# Design review: an antibody Fv against an Actinoplanes anti-sigma factor antagonist

## The starting design and how it sits

The starting design is an antibody Fv whose loops lie across a strand and a neighbouring helix of the target, an anti-sigma factor antagonist from Actinoplanes. All structures and binding effects described here are computed; none is measured in a laboratory.

Target sequence: MSLQYRIERDASTVTVAPEGDVSLETVDVLREVLRSTVDAPNTDRIDVDMSGVTFLDSSGIGVLVAAQRAAAGRGISLMLREPTAMVRMVLQISNLEEILVRETVDD

Starting design: VH: EVQLVQSGAEVKKPGSSVKVSCKASGGTFRDYAISWVRQAPGQGLEWMGVIHPSHGRTNYAQKFQGRVTITADESTSTAYMELSSLRSEDTAVYYCARGTREFRSYDVIHYWGQGTLVTVSS VL: NFMLTQPHSVSESPGKTVTISCTRSSGNVKYYPIQWYQQRPGSAPTTVIYDSSNRLSGVPDRFSGSIDSSSNSASLTISGLKTEDEADYYCQSLDVRYFDLVFGGGTKLTVL

Predicted starting complex, target first:
């Protein structure tokens, strides 16, 4: 089962927008796409648009954390945007919301 | 409904430049990336570059870097592709193209212009 | 960049089924979606399949797309072939490192 996603670049910002469930069965797609995006030249910022994500489990959290660490190691800001209520709750329970989520107000 | 209408065919001499226009209708012009794709006679499709009309930023295929300039005019809903230092191998049909996804996506093309034949000959 | 390799030509009789392949040189097709375009002689391309298996609205259901991660290929399958299906077919994918579009070399389908 493949995870569907949308991806675009605007100047030095890349936006990756996965759609559906991010879980053990689908997470390999997200891992590879984010890895490629962190490796992309002329990239300063990666936004992961979570508005289409309907489910997020520990494997998905692990991929997002790993990608953020890899991006930070290259001076790239990787942050999540627009988490759904369910995704936000999962991030809050995992104590990751403050680390990973880019709020809409002036960030 | 989205339509992409291109300027007419052109005949050019080697070393000159050509500028092809692509007028978009049906929808909000500034919201969608416009790609340019060419096709030499009997050959396949070759992506040249893209523009995001809202801010005018571009990304060009490495092969065309330095020779291609893509621009957009929001007031006329028109994108332009200019190719300089023309050579005979630049003879091709040039297409403008636009995606189906809202918000700046160009990874999938949904709408194609009718094509503009540019012939380069001495 | 990676390359997308297609057979130069395929042929099949009306009413039959044909499959056109598209092999990706590096990076697996399960991570990187493939689009398919049809181009009839003298016409602009039209979009048939996006995201490897989704038909664009208005495309007949006899057109289908699939991938095979073990051979690193995508396939366009056309069942119930009609003479109007005679066209050139191109696969395409986005290069997520350089954000350029990569096209396959194209396949000429002849319906005999």
């Amino acid at each position: 089962m493949s995870l569907q996603y949308r991806i675009e670049r605007d100047a030095s910002t890349v936006t990756v927008a996965p759609e559906g469930d991010v879980s053990l069965e689908t997470v390999d797609v997200l891992r590879e796409v984010l890895r490629s995006t962190v490796d992309a030249p002329n990239t300063d910022r990666i936004d992961v648009d979570m508005s289409g994500v309907t489910f997020l489990d520990s494997s998905g959290i692990g991929v997002l954390v790993a990608a953020q660490r890899a991006a930070a190691g290259r001076g790239i800001s990787l942050m999540l945007r627009e988490p759904t209520a369910m995704v936000r709750m999962v991030l809050q329970i995992s104590n990751l919301e403050e680390i990973l989520v880019r709020e809409t107000v002036d960030d | 409904e989205v339509q992409l209408v291109q300027s007419g065919a052109e005949v050019k001499k080697p070393g000159s430049s050509v500028k092809v226009s692509c007028k978009a209708s049906g929808g909000t012009f500034r919201d969608y990336a416009i790609s340019w794709v060419r096709q030499a006679p009997g050959q396949g499709l070759e992506w040249m570059g893209v523009i995001h009309p809202s801010h005018g930023r571009t990304n060009y295929a490495q092969k065309f870097q330095g020779r291609v300039t893509i621009t957009a005019d929001e007031s006329t809903s028109t994108a332009y592709m200019e190719l300089s230092s023309l050579r005979s191998e630049d003879t091709a049909v040039y297409y403008c193209a636009r995606g189906t996804r809202e918000f700046r996506s160009y990874d999938v093309i949904h709408y194609w212009g009718q094509g503009t034949l540019v012939t380069v000959s001495s | 960049n990676f390359m997308l390799t297609q057979p130069h030509s395929v042929s099949e009789s009306p009413g039959k089924t044909v499959t056109i392949s598209c092999t990706r040189s590096s990076g697996n097709v399960k991570y990187y979606p493939i689009q398919w375009y049809q181009q009839r002689p003298g016409s602009a391309p039209t979009t048939v399949i996006y995201d490897s298996s989704n038909r664009l609205s208005g495309v007949p259901d006899r057109f289908s797309g699939s991938i095979d991660s073990s051979s690193n290929s995508a396939s366009l399958t056309i069942s119930g072939l009609k003479t109007e299906d005679e066209a050139d077919y191109y696969c395409q994918s986005l290069d997520v490192r350089y954000f350029d579009l990569v096209f396959g070399g194209g396949t000429k389908l002849t319906v005999l």

Binder residues are marked HC for the heavy chain or LC for the light chain, and numbering is sequential along each chain.

The heavy chain makes largely polar contacts with the strand. HC R57 and HC R104 form salt bridges with target D10, while HC H52 and HC S105 hydrogen-bond to target R9 and E8, respectively. The light chain spans strand and helix. LC Y31 and LC Y32 meet the helix around target E32, LC D51 pairs with target R6, and LC V96 and LC F99 rest against target I7.

## The light-chain aromatics and their surroundings

The first mutant is HC H52F + HC R104K + LC F99A. HC H52 hydrogen-bonds to the backbone of target R9, HC R104 contacts target E8 and D10, and LC F99 covers target I7, E8, R9 and V14. This mutant is expected to be a much weaker binder than the parent sequence, here the starting design. No reliable pose emerges, so lost hydrogen bonding and lost ring packing are only candidate causes.

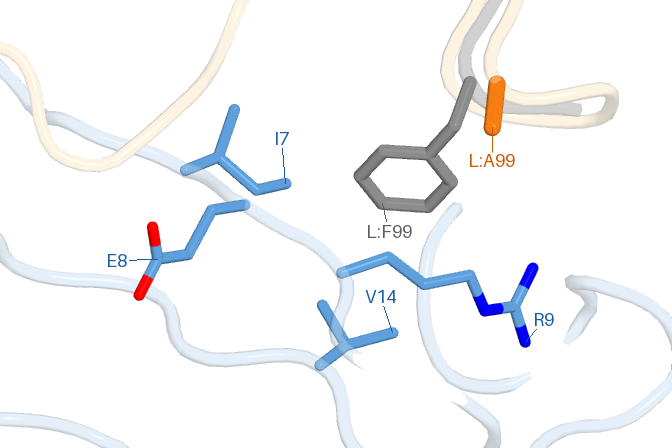
LC F99A is laid onto the parent pose near target I7, E8, R9 and V14, with the old side chain gray, the new one orange and target residues blue. Dashes in these pictures mark polar contacts in a single prediction; the discussion ignores those that don't recur across predictions.

HC D107M + LC Y31S + LC F99E replaces the same phenylalanine, an aspartate that grazes target I7, and a tyrosine lying against target D28, V29 and E32. The predicted effect is strongly negative, and the binding geometry is uncertain. Removing both rings may cost considerable packing, and the glutamate would put a charge near nonpolar target side chains.

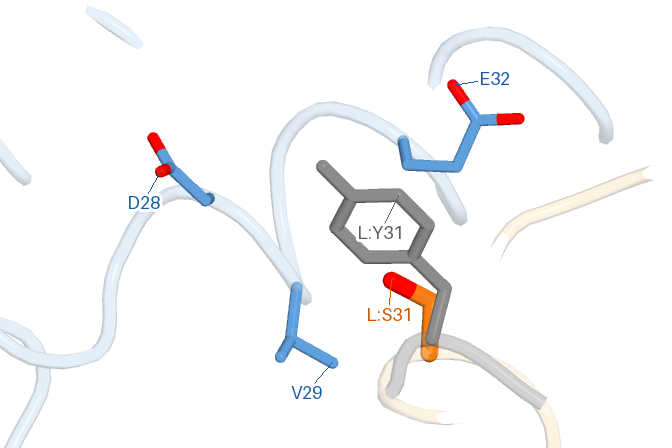
LC Y31S is overlaid on the parent pose beside target D28, V29 and E32.

In HC R101W + LC K30H + LC Y31K, the helix-facing tyrosine changes along with an arginine close to the like-charged target R6 and a lysine that skims target S2 and V29. The combination is heavily disfavored by the calculation and cannot be placed with confidence. Any relief of charge repulsion seems outweighed, perhaps by tryptophan's bulk or the loss of the tyrosine.

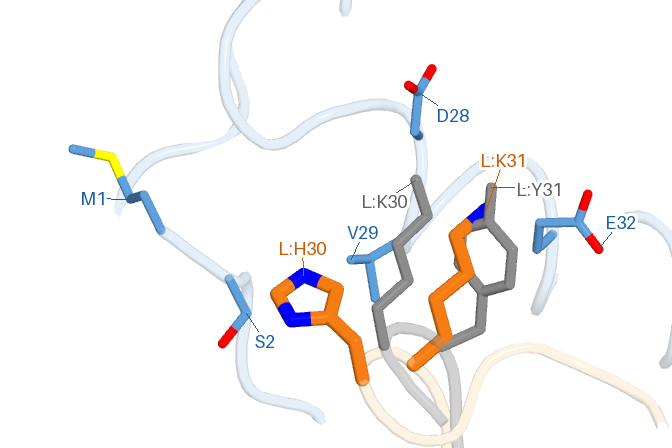
LC Y31K and LC K30H appear with target M1, S2, D28, V29 and E32.

LC F99A alone reduces the ring over target I7, E8, R9 and V14 to a methyl group. It is predicted to be highly deleterious, with no dependable pose. In this parent sequence, the ring's packing probably helps hold the Fv on the strand.

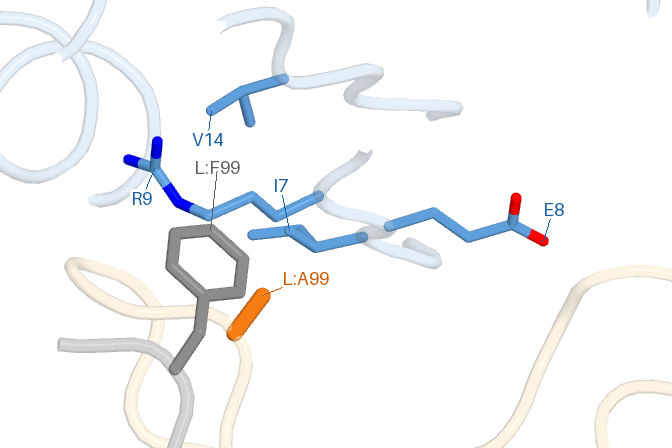
LC F99A is shown against target I7, E8, R9 and V14.

HC D107N + LC R97K + LC F99Y adds a hydroxyl to that ring and alters two marginal contacts, HC D107 near target I7 and LC R97 near target R9 and the helix end. The mutant is expected to be a weaker binder. Its new contacts are unclear, although a hydroxyl could be awkward to bury beside target I7 and V14.

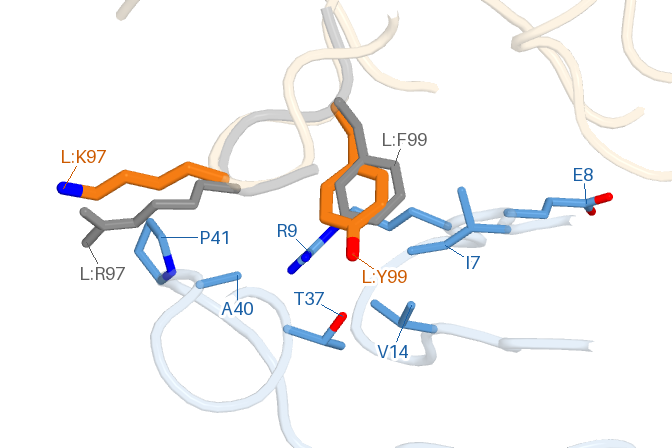
LC F99Y and LC R97K are drawn with target I7, E8, R9, V14, T37, A40 and P41.

## The arginines around target D10

HC H55N + HC R57F + LC L94D replaces an arginine that pairs with target D10 and leans on target A11. HC H55 and LC L94 only brush target D10 and I7, respectively. The mutant is strongly disfavored by the calculation, and its position is unresolved. Phenylalanine cannot keep the salt bridge, and aspartate may be a poor neighbour for target I7.

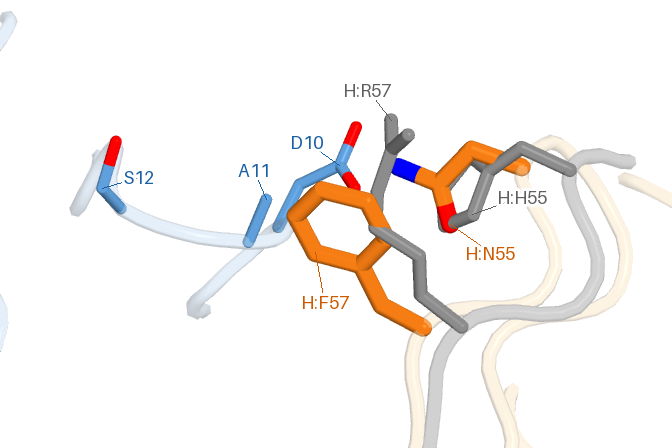
HC R57F and HC H55N are laid onto the parent pose near target D10, A11 and S12.

HC R57L + HC R104Y + LC Y98L exchanges both arginines paired with target D10, as well as the tyrosine resting on target P41. The predicted effect is large and negative. No trustworthy complex results, possibly because target D10 loses its positive partners, though the light-chain replacement may contribute.

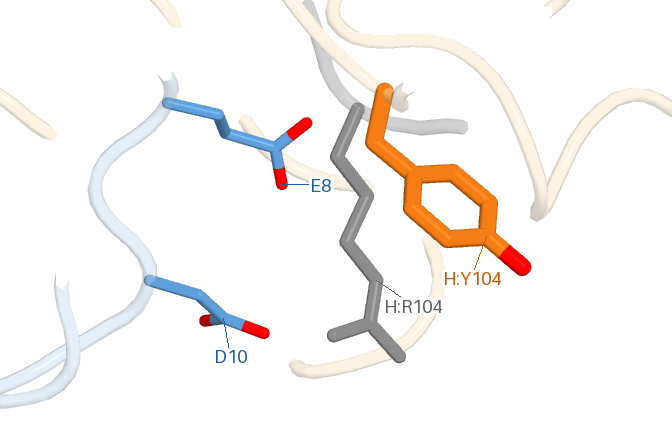
HC R104Y is shown beside target E8 and D10.

Next comes HC R104D + LC V96A + LC R97S. HC R104 contacts target E8 and D10, LC V96 sits against target I7, and LC R97 lies loosely by the helix end. The set is predicted to be deleterious and gives no clear pose. Repulsion between acidic side chains and reduced cover of target I7 are both plausible reasons.

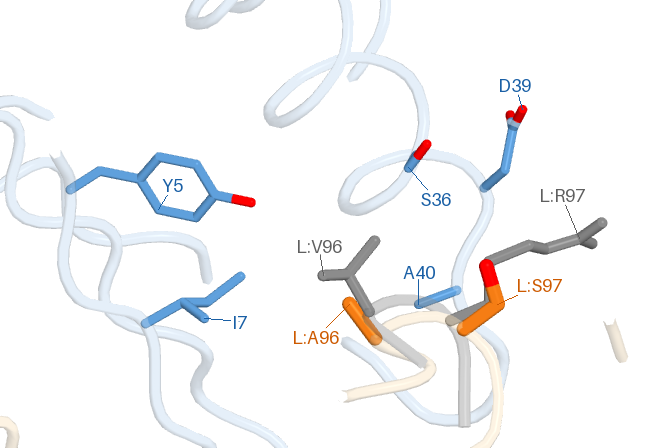
LC R97S and LC V96A are overlaid on the parent pose with target Y5, I7, S36, D39 and A40.

## The helix face and the strand around target Y5 and R6

LC Y31I changes only the tyrosine that lies on target D28, V29 and E32 and makes a backbone hydrogen bond with target Y5. The mutant is expected to be a weaker binder, so the starting design remains the parent sequence. The geometry is uncertain, but a side chain branched near the backbone may fit poorly here.

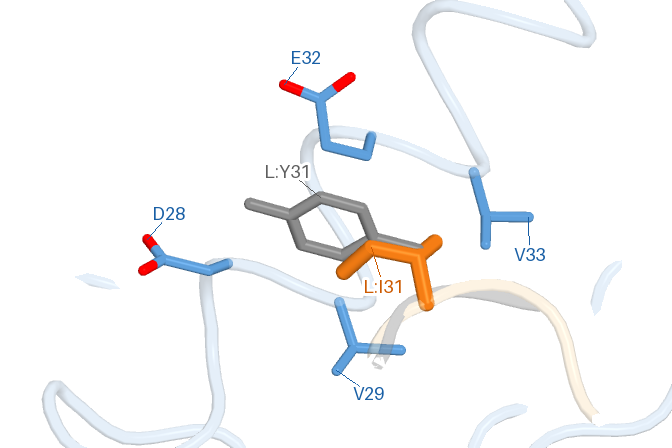
LC Y31I appears with target D28, V29, E32 and V33.

HC V108K puts lysine in place of a CDR-H3 valine that has no persistent contact with the target. It is favored by the calculation and is carried into the parent sequence. The lysine makes no lasting contact either. Elsewhere, LC R97 gains a hydrogen bond to the backbone of target D39, and the close approach of like charges between HC R101 and target R6 disappears. The benefit may therefore be indirect, by a route the contacts do not reveal.

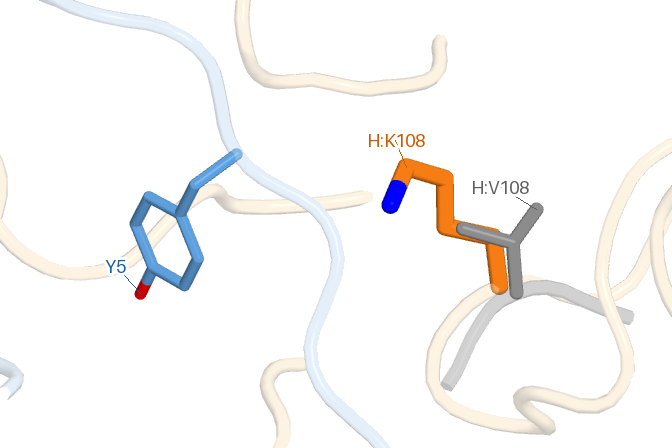
HC V108K is shown with target Y5.

HC F103D substitutes an acid for a ring that rests against target R6 in the new parent sequence. The predicted effect is strongly negative. The aspartate keeps that contact and adds a salt bridge to target R6, but the pose shifts. The ring may support an arrangement worth more than the added charge pair.

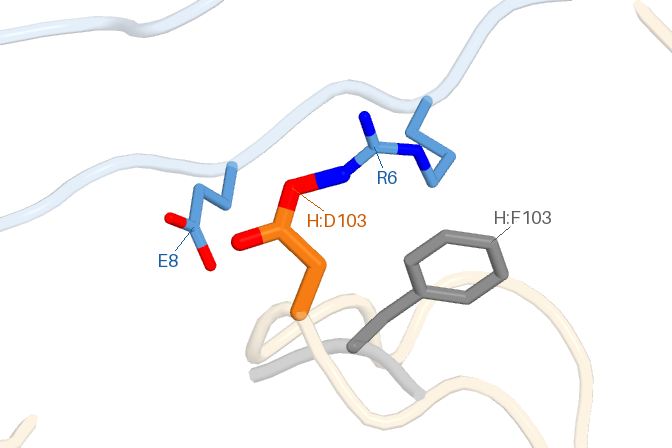
HC F103D is drawn beside target R6 and E8.

## The surface between strand and helix

HC R57T + LC Y31A + LC V96L changes an arginine paired with target D10, the tyrosine on target D28, V29 and E32, and the valine on target I7. The combination is predicted to be beneficial, and all three replacements join HC V108K in the parent sequence.

LC L96 reaches target V33 and S36 as well as I7. LC A31 keeps the backbone bond to target Y5 and still touches target V29 and E32, while HC T57 only grazes target D10. LC N28 gains a backbone hydrogen bond with target E32, and LC K30 settles against target V29. Broader helix contact may offset the lost salt bridge, but no single replacement can be credited.

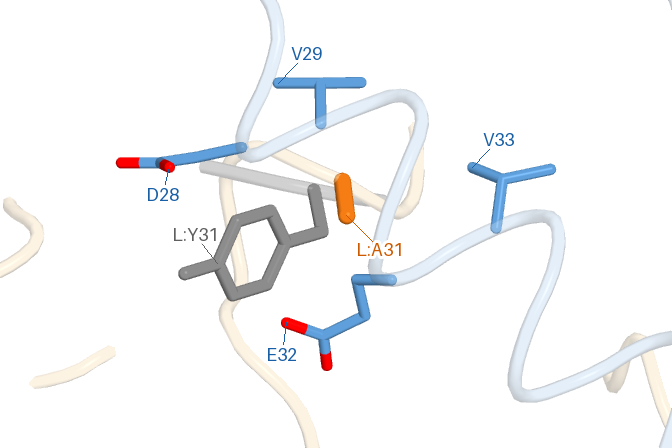
LC Y31A is shown against target D28, V29, E32 and V33.

In HC S105K + LC G27F + LC Y32Q, the old serine lies against target E8, the glycine skims target E32, and the tyrosine hydrogen-bonds to target E32 and S36. This mutant is expected to be a far weaker binder, and its placement is unreliable. Large side chains at formerly small positions could crowd the loops, and glutamine may not reproduce the tyrosine's bonds.

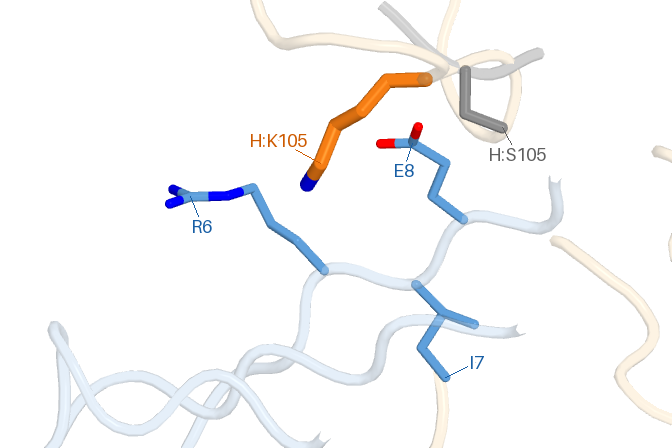
HC S105K appears with target R6, I7 and E8.

HC H55N + HC E102D + LC F99N alters glancing heavy-chain contacts with target D10 and R6, together with the ring covering target I7, E8, R9 and V14. It is sharply disfavored by the calculation. With no credible pose, one tentative explanation is that a small polar amide substitutes poorly for the ring in this setting.

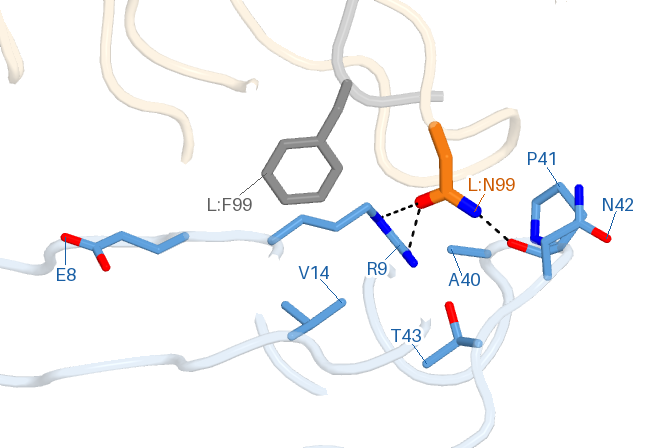
LC F99N is drawn with target E8, R9, V14 and A40 through T43.

LC N28I + LC P33Y + LC F99M replaces that ring again, plus the asparagine with a backbone bond to target E32 and the proline on target Y5. The predicted effect is negative. LC I28 retains the bond and touches target D28 and E32, LC Y33 adds a hydrogen bond to the backbone of target Y5, and LC R97 meets target S36. LC M99 contacts target E8 and R9 but misses I7 and V14. That loss, or the loss of proline's rigidity, may outweigh the gains.

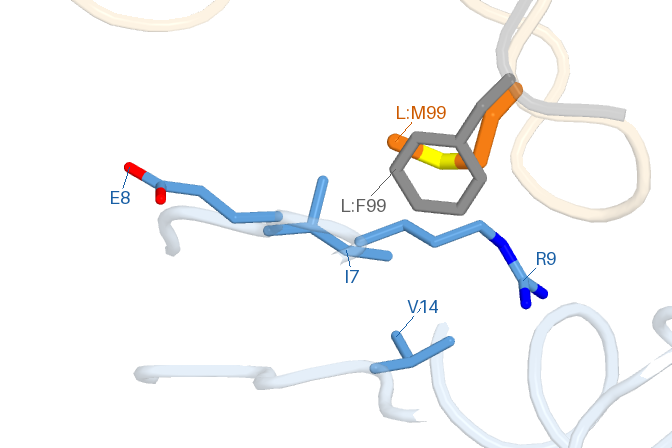
LC F99M is shown beside target I7, E8, R9 and V14.

LC A31Y + LC L96V + LC F99A restores two starting residues and trims the strand-covering ring. In the parent sequence, LC A31 contacts target Y5, V29 and E32, and LC L96 contacts target I7, V33 and S36. The mutant is expected to be a stronger binder and becomes the parent sequence.

LC Y31 regains target D28, LC V96 meets target Y5, I7 and T37, and LC A99 touches target R9. HC H52 and HC T57 now rest on target E8 and D10, respectively, while HC S105 moves from target E8 to R6. The helix contacts gained by LC N28 and LC K30 lapse. Since LC F99A alone is predicted to be highly deleterious in the starting design, HC R57T, HC V108K or both probably allow a seating that no longer needs the ring.

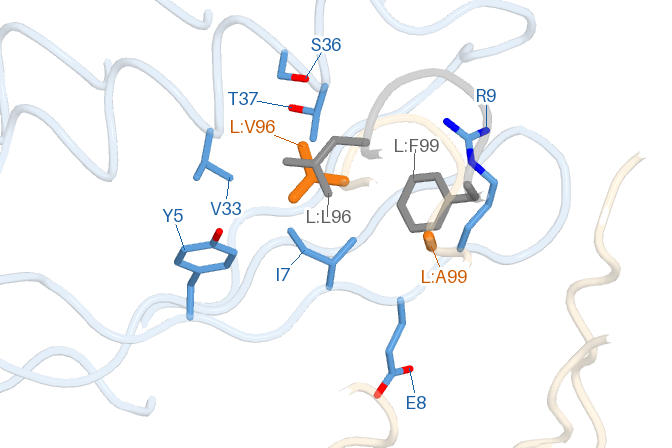
LC L96V and LC F99A appear with target Y5, I7, E8, R9, V33, S36 and T37.

HC K108R exchanges a lysine, which now brushes target Q4 and Y5, for another basic residue. It is predicted to be neutral, and lysine stays. Arginine makes the same faint contacts, suggesting that either basic side chain serves.

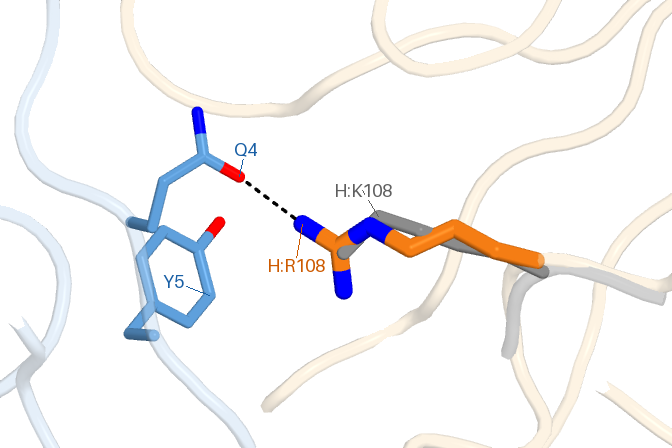
HC K108R is shown near target Q4 and Y5.

## The interface as a whole

The best-ranked design differs from the start by HC R57T + HC V108K + LC F99A. It is expected to be a much stronger binder than the starting design, and its interface is modelled with confidence.

Its sequence is: VH: EVQLVQSGAEVKKPGSSVKVSCKASGGTFRDYAISWVRQAPGQGLEWMGVIHPSHGTTNYAQKFQGRVTITADESTSTAYMELSSLRSEDTAVYYCARGTREFRSYDKIHYWGQGTLVTVSS VL: NFMLTQPHSVSESPGKTVTISCTRSSGNVKYYPIQWYQQRPGSAPTTVIYDSSNRLSGVPDRFSGSIDSSSNSASLTISGLKTEDEADYYCQSLDVRYADLVFGGGTKLTVL

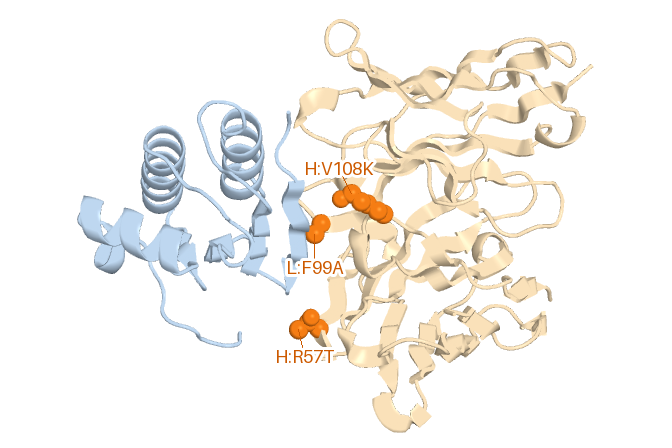
The whole final complex is shown with the target pale blue, the binder pale orange and the side chains that differ from the start as orange spheres.

The predictions favor a binder that follows the target strand from Y5 to D10 while holding the adjacent helix. On the helix, LC Y32 offers a ring and a hydrogen bond to target E32. LC position 31 keeps its backbone bond to target Y5 as tyrosine or alanine, whereas isoleucine is disfavored. Nonpolar side chains suit target Y5 and I7, which LC P33, LC L94 and LC V96 cover between them. LC R97 adds a backbone hydrogen bond with target R9, and LC Y98 lies on target P41.

On the heavy chain, the calculations favor lysine or arginine at HC position 108, phenylalanine over aspartate at HC position 103, and keeping the small HC S105 and the basic HC R104, which in the best design pairs with target E19. Support for those last two, as for LC Y32, comes only from combined replacements.

The predictions argue against new acidic residues along the strand, even where a salt bridge can form. LC position 99 depends on its surroundings: phenylalanine is preferred in the starting design, and alanine appears in a favored mutant only alongside HC T57 and HC K108, so those three residues are best kept together.